The target was a carbonic anhydrase, a member of the enzyme family that interconverts carbon dioxide and bicarbonate. The binding site consisted mainly of two loop segments, distant in sequence, together with an adjoining strand. All structures and binding effects described here came from computational prediction, and none was measured.

Target sequence: MKKLKYLSVLTTLVSSIALADEAGEWSYDKELGPAHWAQLNSKYASCSGLNQSPINIDKTIKSELEPLKFDYKDQATVKDIVNLGHTVQVNFEAGAKLIVDGKTFNLKQFHLHTPSENLIKGKQYPLEMHMVHVSDDGELAVIGVMFDEGKSNISLAKVMADFPRKSGDVKVPQSKIIASDFLITKQAYYRFNGSLTTPPCTEGVRWLVMKDIQQASKEQIKAFSDSIGHSNSRPVQKIGARPILE

Starting minibinder, 70 residues: MSESESRKYAKAFIEVLKAALGLKDSGYKSVYEQTKSMDVEELKNFLKETFAEELFEETKASLAEKGFYL

Predicted starting complex, target first:
């Protein structure tokens, strides 16, 4: 049975390779935490890349960036709100579009981080929203919105009205959540190249961090923090040789 | 240095910046207008103030490869 022995070894090796390619467990703590992400799974190798997010937005080039272009006529309908354990994510049906570099990016979801992942001039905010957009060819653009502690946020209250309070919970909101409500004021922003801030840490992401700082109440921030039970902020990454435009 | 030479430095700097960012058209005219009249020391100080250290060193090296020294 010599051929069966070699086939079993080859099958075991292929199975081991396939298992190594599956998404692995990761967290924000200890041996599964951010410092180790790149080594947890071969799919997470980008987590040790040179263009990682988040960053401290500090030294910038003033460049008269064009205002962001949104197609508000095709407002996306919210599909659901999901507690993923490491964040809460609002998923959208197709409709809302962002135009950057003459390219169309479709809004897919937004999710929350507490405290903020990006810093502005060394300041960490108590809450950050990431609005994730994907082009038809799979490129990513992420809008970052910072919230300081202050007045209750009316638009965030619509998200909180049917909020999934524990990992695995899924809610279909009764309130109409409109993503562009988080972008209705000044549209000045910082721009840099970065990554997803969780595994697989995919690079090539257009980051657009809004200068307009919104407010959220202490209670709203706590409601999100309680729903995941821990901080969900990756430490800042080295900016390296990346320019930051504003 | 002469205004013509300052403009050459600024144009070379814009070429280096375009390569680093991969951006098409946004913002480069404003950056050129800010830098076109700077002498070498002014441009060096501008870069030190606006760039993280690694970006400054890469920009300086790229300019030197084009014959522009900071």
């Amino acid at each position: 049975m010599k051929k069966l022995k070699y086939l079993s070894v080859l099958t075991t090796l292929v199975s081991s390779i396939a298992l190594a390619d599956e998404a692995g467990e990761w967290s924000y703590d200890k041996e599964l935490g951010p410092a180790h992400w790149a080594q947890l799974n071969s799919k997470y190798a980008s987590c040790s890349g040179l263009n990682q997010s988040p960053i401290n937005i500090d030294k910038t080039i003033k460049s008269e960036l064009e205002p962001l272009k949104f197609d508000y006529k095709d407002q996306a309908t919210v599909k659901d709100i999901v507690n993923l354990g490491h964040t809460v994510q609002v998923n959208f049906e197709a409709g809302a579009k962002l135009i950057v570099d003459g390219k169309t990016f479709n809004l897919k979801q937004f999710h929350l981080h507490t405290p903020s992942e990006n810093l502005i001039k060394g300041k960490q905010y108590p809450l950050e929203m990431h609005m994730v957009h994907v082009s038809d060819d799979g490129e990513l653009a992420v809008i970052g919105v910072m919230f300081d502690e202050g007045k209750s946020n009316i638009s965030l209250a619509k998200v909180m009205a049917d909020f999934p309070r524990k990992s695995g919970d899924v809610k279909v909101p009764q309130s109409k959540i409109i993503a562009s409500d988080f972008l209705i004021t000044k549209q000045a922003y910082y721009r840099f190249n970065g990554s997803l801030t969780t595994p697989p840490c995919t690079e090539g992401v257009r980051w657009l961090v809004m200068k307009d700082i919104q407010q959220a109440s202490k209670e709203q921030i706590k409601a999100f923090s309680d729903s995941i039970g821990h901080s969900n902020s990756r430490p800042v990454q080295k900016i390296g040789a990346r320019p930051i435009l504003e | 240095m002469s205004e013509s030479e300052s403009r050459k430095y600024a144009k070379a700097f814009i070429e280096v910046l375009k390569a680093a960012l991969g951006l098409k058209d946004s913002g480069y005219k404003s950056v050129y207008e800010q830098t076109k009249s700077m002498d070498v020391e002014e441009l060096k100080n501008f870069l030190k103030e606006t760039f993280a250290e690694e970006l400054f060193e890469e920009t300086k090296a790229s300019l030197a490869e084009k014959g522009f020294y900071l």

In the starting model, the target's Ile61, Pro243 and Leu245 offered a nonpolar surface to the binder's Leu17, Leu21, Leu23, Val31 and Phe51. Binder helices 2 and 3 met the target loop running from Lys59 to Glu64, while helix 4 lay against Gly240, Ala241 and Pro243 in the other loop. Each variant was made from, and compared with, the best design up to that point, termed the reference.

## Variant 1: E58S

What E58S did, in essence, was leave predicted binding as it was. Glu58, in binder helix 4, had rested against the target's Ala241, which the shorter serine only grazed. That packing therefore appeared to contribute little, and the starting design remained the reference.

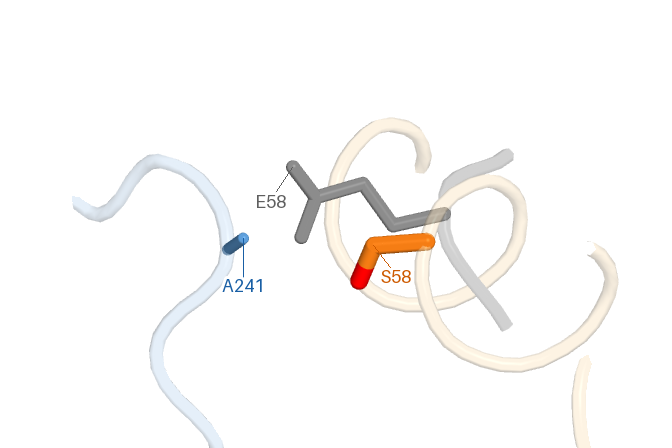
E58S beside target Ala241, with the old side chain in gray, the new one in orange and target residues in blue. These views use one predicted model apiece and draw its polar contacts as dashes; the text follows the consensus of the predictions, so the two can differ.

## Variant 2: E49D

With E49D in place, recognition of the target was predicted to continue essentially unaltered. Glutamate and aspartate at this helix 3 position both made only marginal contact with the target's Lys59. The change preserved the negative charge while removing one methylene group, and it was not retained.

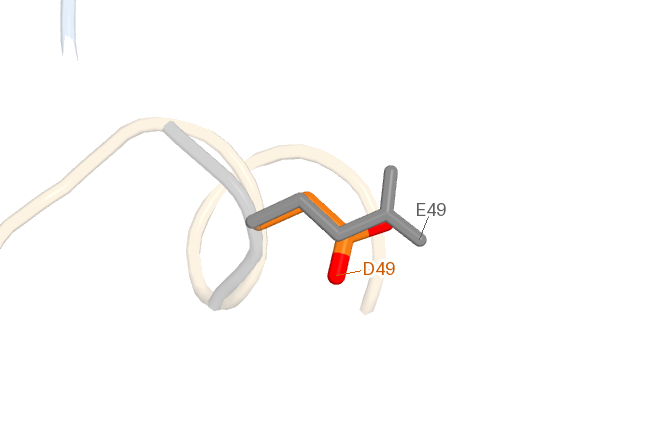
E49D, with no target residue near enough to be drawn.

## Variant 3: A20F

Against the target, the A20F variant was predicted to perform on par with the reference. Ala20, in binder helix 1, had brushed the target's Pro243, whereas phenylalanine found no consistent partner. The added nonpolar surface apparently went unused, and alanine was kept.

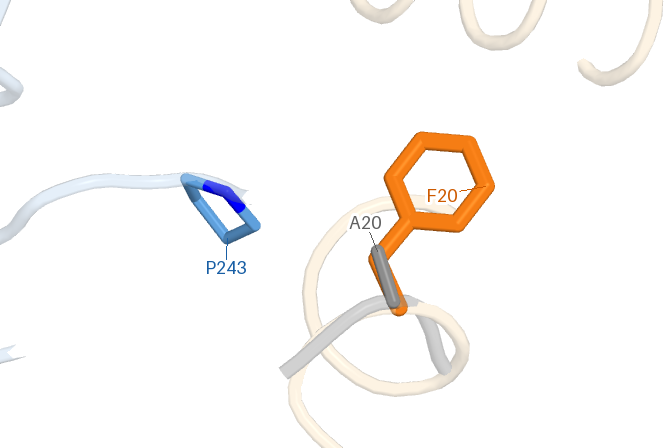
A20F, shown with target Pro243.

## Variant 4: F51L

The predicted effect of F51L was to strengthen binding. From the loop between binder helices 3 and 4, both phenylalanine and leucine packed against the target's Ile61. The smaller, branched side chain may have fitted this aliphatic surface better than a flat ring, although the unchanged partner left the reason uncertain. This variant became the reference.

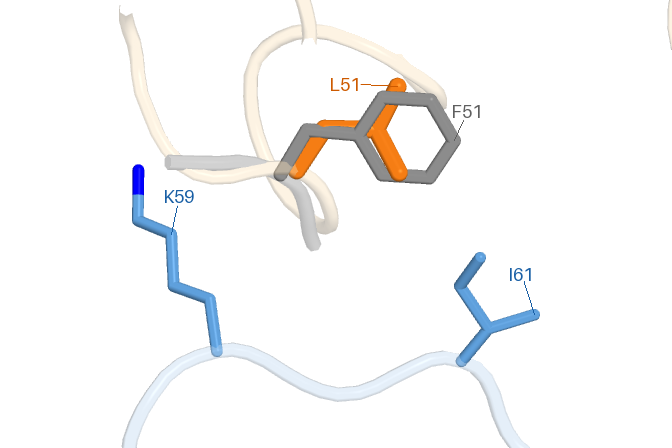
F51L, shown with target Lys59 and Ile61.

## Variant 5: E54Y

When E54Y was made, predicted recognition deteriorated sharply. Glu54, in binder helix 4, had lain against the target's Gly240, and with tyrosine the binder could not be placed reliably. Contact with glycine means a close approach to the backbone, which may have left too little room for an aromatic ring. The change was discarded.

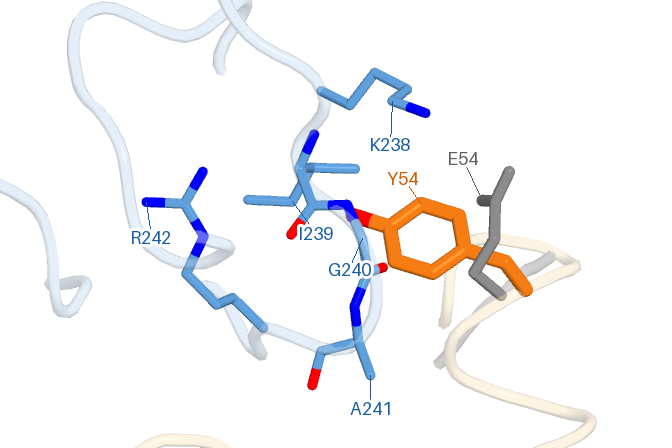
E54Y laid onto the earlier design's pose, with target Lys238 through Arg242.

## Variant 6: V31D

The V31D variant was predicted to perform far worse than the reference. Val31, in binder helix 2, had packed against the target's Ile61 and Ser63, whereas the aspartate variant yielded no dependable model of the complex. Burying a carboxylate beside isoleucine probably cost hydration without adequate compensation. Valine was kept.

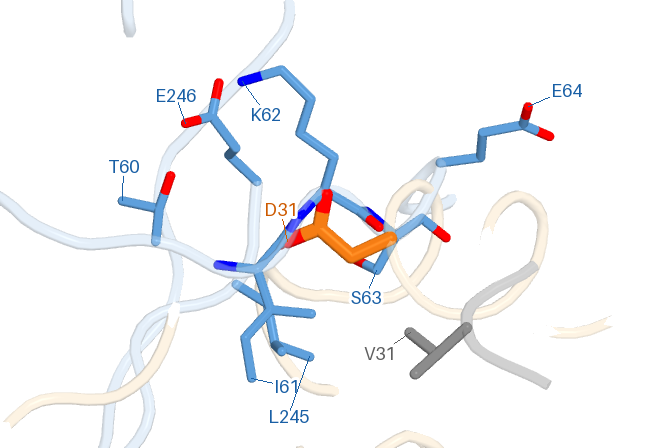
V31D laid onto the earlier design's pose, with target Thr60 through Glu64, Leu245 and Glu246.

## Variant 7: Q34D

What Q34D did was reduce predicted binding. Gln34, in binder helix 2, had formed a hydrogen bond to the backbone of the target's Lys62, and after the change the binding geometry was uncertain. Aspartate is shorter and lacks glutamine's amide donor, so it plausibly could not reproduce that bond. The reference was unchanged.

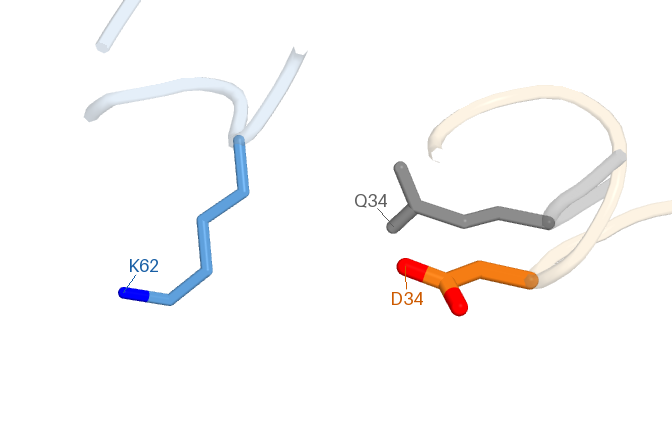
Q34D, shown with target Lys62.

## Variant 8: E58W

With E58W, modelled recognition continued much as before. Tryptophan leaned on the target's Ala241, as the binder's glutamate had done. Together with the serine result, this suggested that position 58 tolerated wide differences in size and charge. The change was not carried forward.

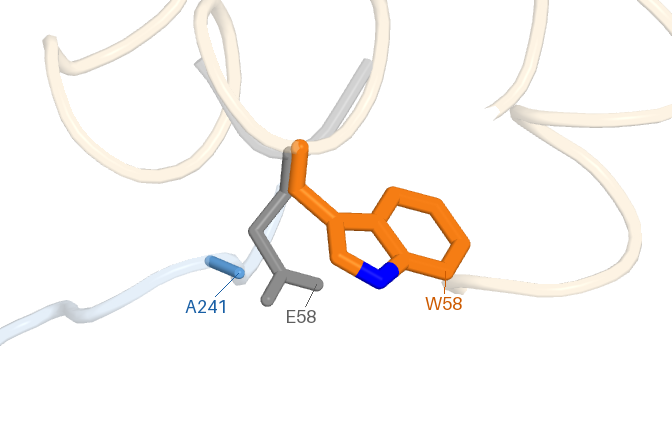
E58W, shown with target Ala241.

## Variant 9: E49W

Against the target, the E49W variant performed far worse than the reference in the prediction. The binder's Glu49 had scarcely reached the target's Lys59, yet tryptophan left no convincing bound arrangement. So slight a contact did not explain the loss, although the tolerance of aspartate suggested bulk or loss of charge as a cause. Glutamate was retained.

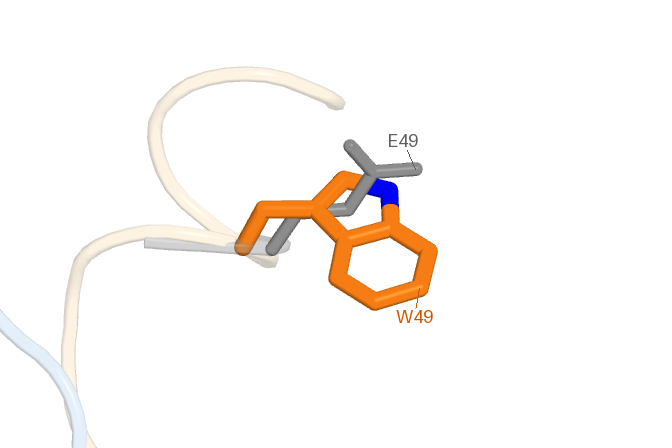
E49W laid onto the earlier design's pose, with no target residue near enough to be drawn.

## Variant 10: G27Y+A52L

The computed effect of G27Y+A52L was to weaken binding greatly. Both positions lay in binder loops, with Gly27 skimming the target's Ser63 and Glu64, and Ala52 lightly touching its Lys59, Ile239 and Gly240. The variant could not be positioned with confidence. Crowding by either larger side chain, or loss of glycine's backbone freedom, might have been responsible, but the changes were not tested separately. Neither was kept.

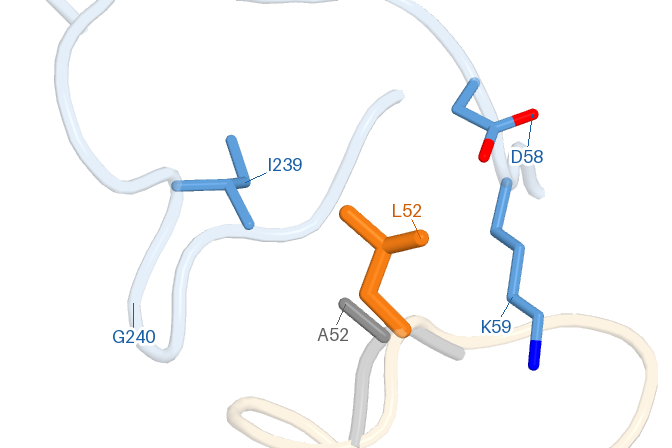
A52L, with the variant laid onto the earlier design's pose beside target Asp58, Lys59, Ile239 and Gly240.

## Variant 11: L55A+E58S

Once L55A+E58S was introduced, predicted recognition improved greatly. In binder helix 4, Leu55 had contacted the target's Ala241 and Pro243. Alanine kept only the former, and Ser58 made just a glancing contact with Ala241 where glutamate had packed. Elsewhere, the binder's Thr50 gained packing against target Thr60, and its Leu51 against Pro243.

A smaller residue at position 55 may have let the neighbouring segment settle closer to the target. E58S alone had been neutral in the starting design, which fitted this reading, but L55A was never tested alone, so the gain was assigned to the pair. Both changes entered the reference.

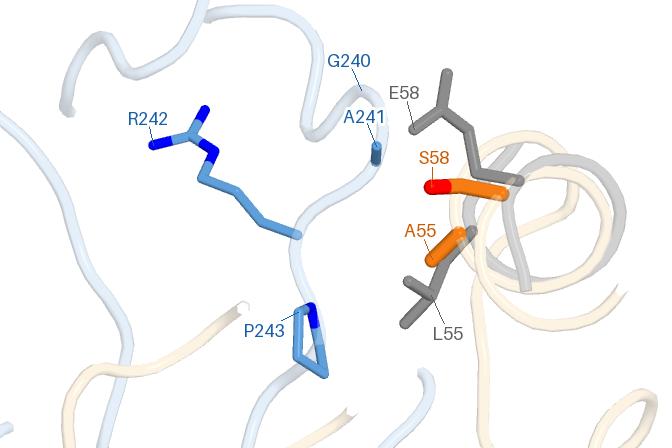
L55A+E58S, shown with target Gly240, Ala241, Arg242 and Pro243.

## Variant 12: S30N+V31S

The S30N+V31S variant was predicted to perform far worse than the reference. In binder helix 2, Asn30 preserved serine's packing against the target's Ser63 and Glu64 and added a hydrogen bond to the Lys62 backbone. Ser31 exchanged valine's packing against Ile61 and Ser63 for a hydrogen bond to Ser63, while the binder's Leu23 lost contact with target Leu245.

The new polar bonds apparently did not offset the lost nonpolar contact. This agreed with V31D, although a contribution from S30N could not be excluded. The pair was discarded.

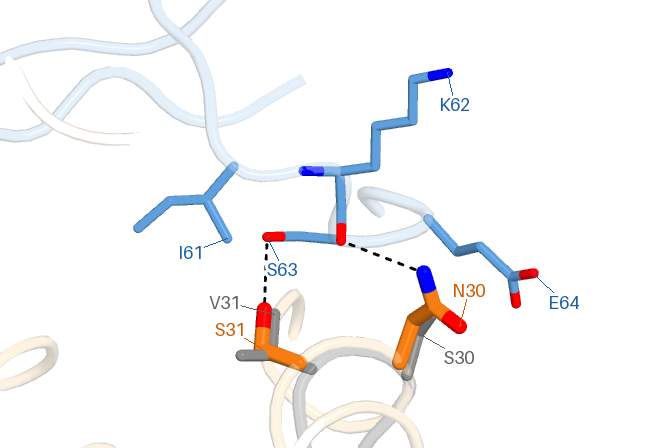
S30N+V31S, shown with target Ile61, Lys62, Ser63 and Glu64.

## Variant 13: F13Y

What F13Y did was lower predicted affinity. Both aromatic residues at this helix 1 position only grazed the target's Ile61, but with tyrosine the binder's Leu17 lost its packing against Ile61, and its Leu23 against Leu245. Accommodating the hydroxyl group may have shifted the helix and disturbed the interface indirectly. Phenylalanine was kept.

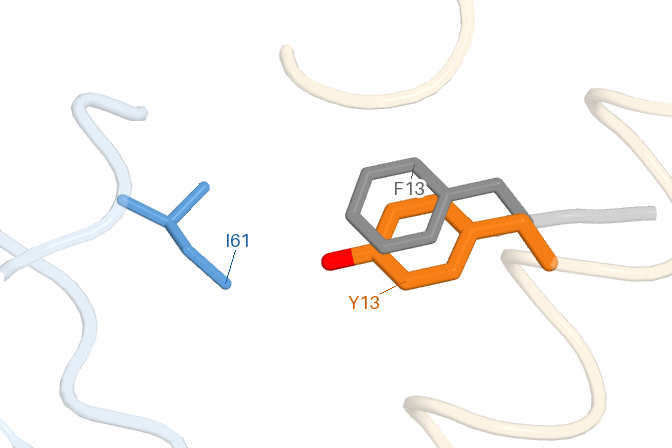
F13Y, shown with target Ile61.

## Variant 14: T50I

When T50I was made, computed recognition deteriorated. Thr50, in binder helix 3, had packed against the target's Thr60 and Ile61 and shared a backbone-to-backbone hydrogen bond with Thr60. Isoleucine retained only the Ile61 contact, while the binder's Val31 and Leu23 lost their packing against Ile61 and Leu245, respectively. The bulkier side chain may have eased the two backbones apart, and it was not adopted.

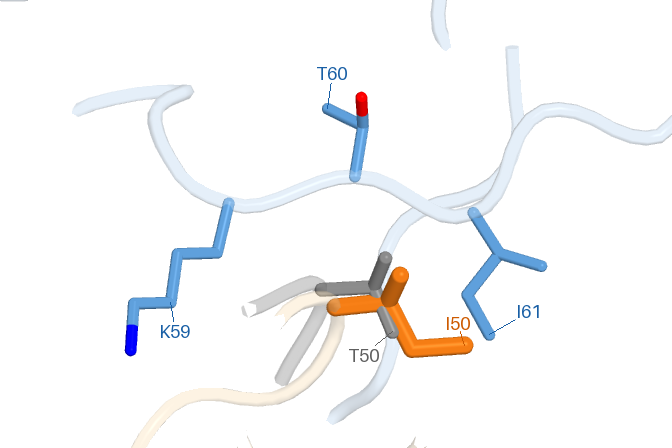
T50I, shown with target Lys59, Thr60 and Ile61.

## Variant 15: D25A

Against the target, the D25A variant was predicted to perform better than the reference. Asp25, in the loop after binder helix 1, had no stable target partner, whereas alanine packed against the target's Arg191. In the same binder loop, the Lys24 backbone gained a hydrogen bond to Arg191, Ser26 gained one to the backbone of target Glu66, and Leu23 left Arg191 and Leu245 for target Arg206. Removing a strongly hydrated carboxylate may have allowed the loop to approach more closely. This variant became the reference.

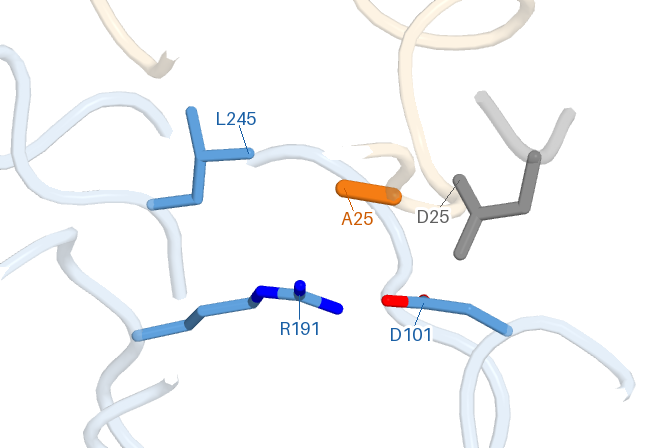
D25A, with the old binder laid onto the new pose beside target Asp101, Arg191 and Leu245.

## Variant 16: E3K

The modelled effect of E3K was to boost binding. Neither residue at this position, near the start of binder helix 1, made a lasting target contact. The backbone hydrogen bond to the target's Asn193 passed from the binder's Leu21 to its Ala20, while binder Leu23 lost its contact with Arg206 and Lys24 its bond to Arg191. These shifts did not readily explain the gain, though the charge reversal might have acted through longer-range electrostatics. The change was carried into the reference.

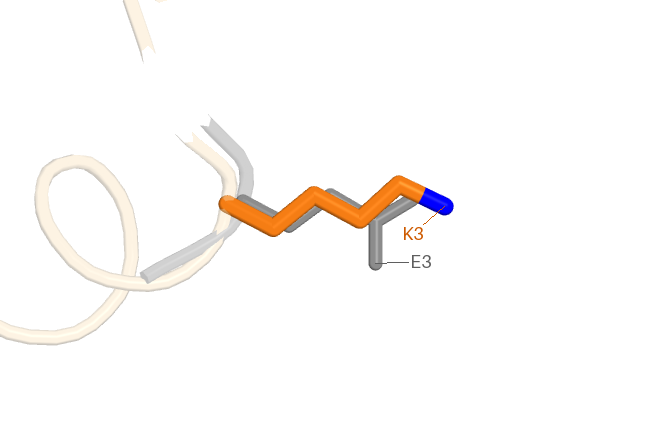
E3K, with no target residue near enough to be drawn.

## Variant 17: L51E

With L51E in place, predicted recognition deteriorated severely. The binder's Leu51 had bridged the target's Ile61 and Pro243, and glutamate in this loop gave no trustworthy bound structure. A charge was probably poorly accommodated between two nonpolar residues, at a position where both phenylalanine and leucine had packed. Leucine was retained.

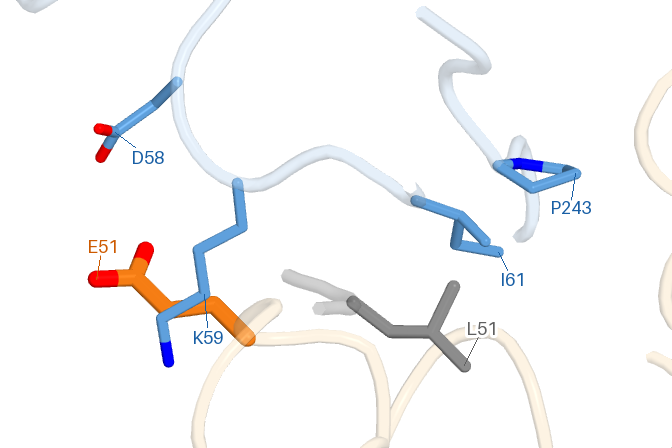
L51E laid onto the earlier design's pose, with target Asp58, Lys59, Ile61 and Pro243.

## The resulting design and the preferences of the site

The best design overall was variant 16, which carried E3K+D25A+F51L+L55A+E58S. Its interface was modelled with confidence, and it was predicted to bind far better than the starting design.

Final sequence: MSKSESRKYAKAFIEVLKAALGLKASGYKSVYEQTKSMDVEELKNFLKETLAEEAFESTKASLAEKGFYL

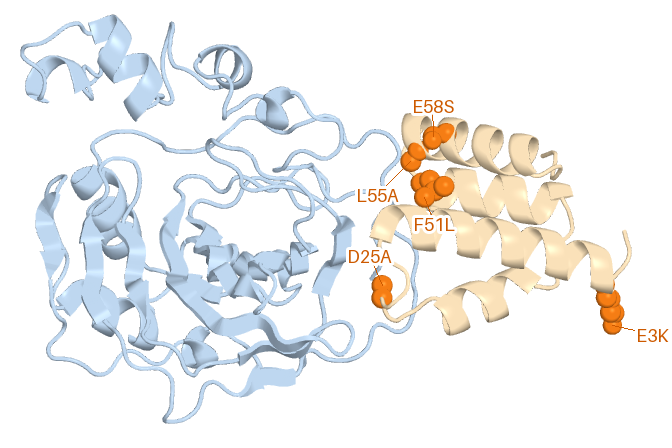
The whole final complex, with the target in pale blue, the binder in pale orange and the side chains that differ from the start as orange spheres.

The predictions favored a binder that covered the target's Ile61, Pro243 and Leu245 with medium-sized aliphatic side chains. The binder's Leu17 and Leu51 each spanned Ile61 and Pro243, its Val31 met Ile61 and Ser63, and its Leu21 reached Phe192, Pro243 and Leu245. Hydrogen bonds to the target backbone bordered this patch, from binder Gln34 to Lys62, Ser26 to Glu66, and the main chains of Thr50 and Ala55 to Thr60 and Gly240. Glutamine was preferred to aspartate at position 34 and threonine to isoleucine at 50, while the roles of Leu17, Leu21 and Ser26 rested on modelled contacts alone.

Around this core, the predictions favored alanine at binder position 25, alanine at 55 in combination with serine at the otherwise tolerant 58, and lysine at 3. They disfavored acidic residues at 31 and 51, the polar pair S30N+V31S, tyrosine at 13 or 54, tryptophan at 49, and the joint enlargement of 27 and 52. The site thus appeared to call for close aliphatic packing edged by backbone hydrogen bonds, with neither buried charge nor added bulk.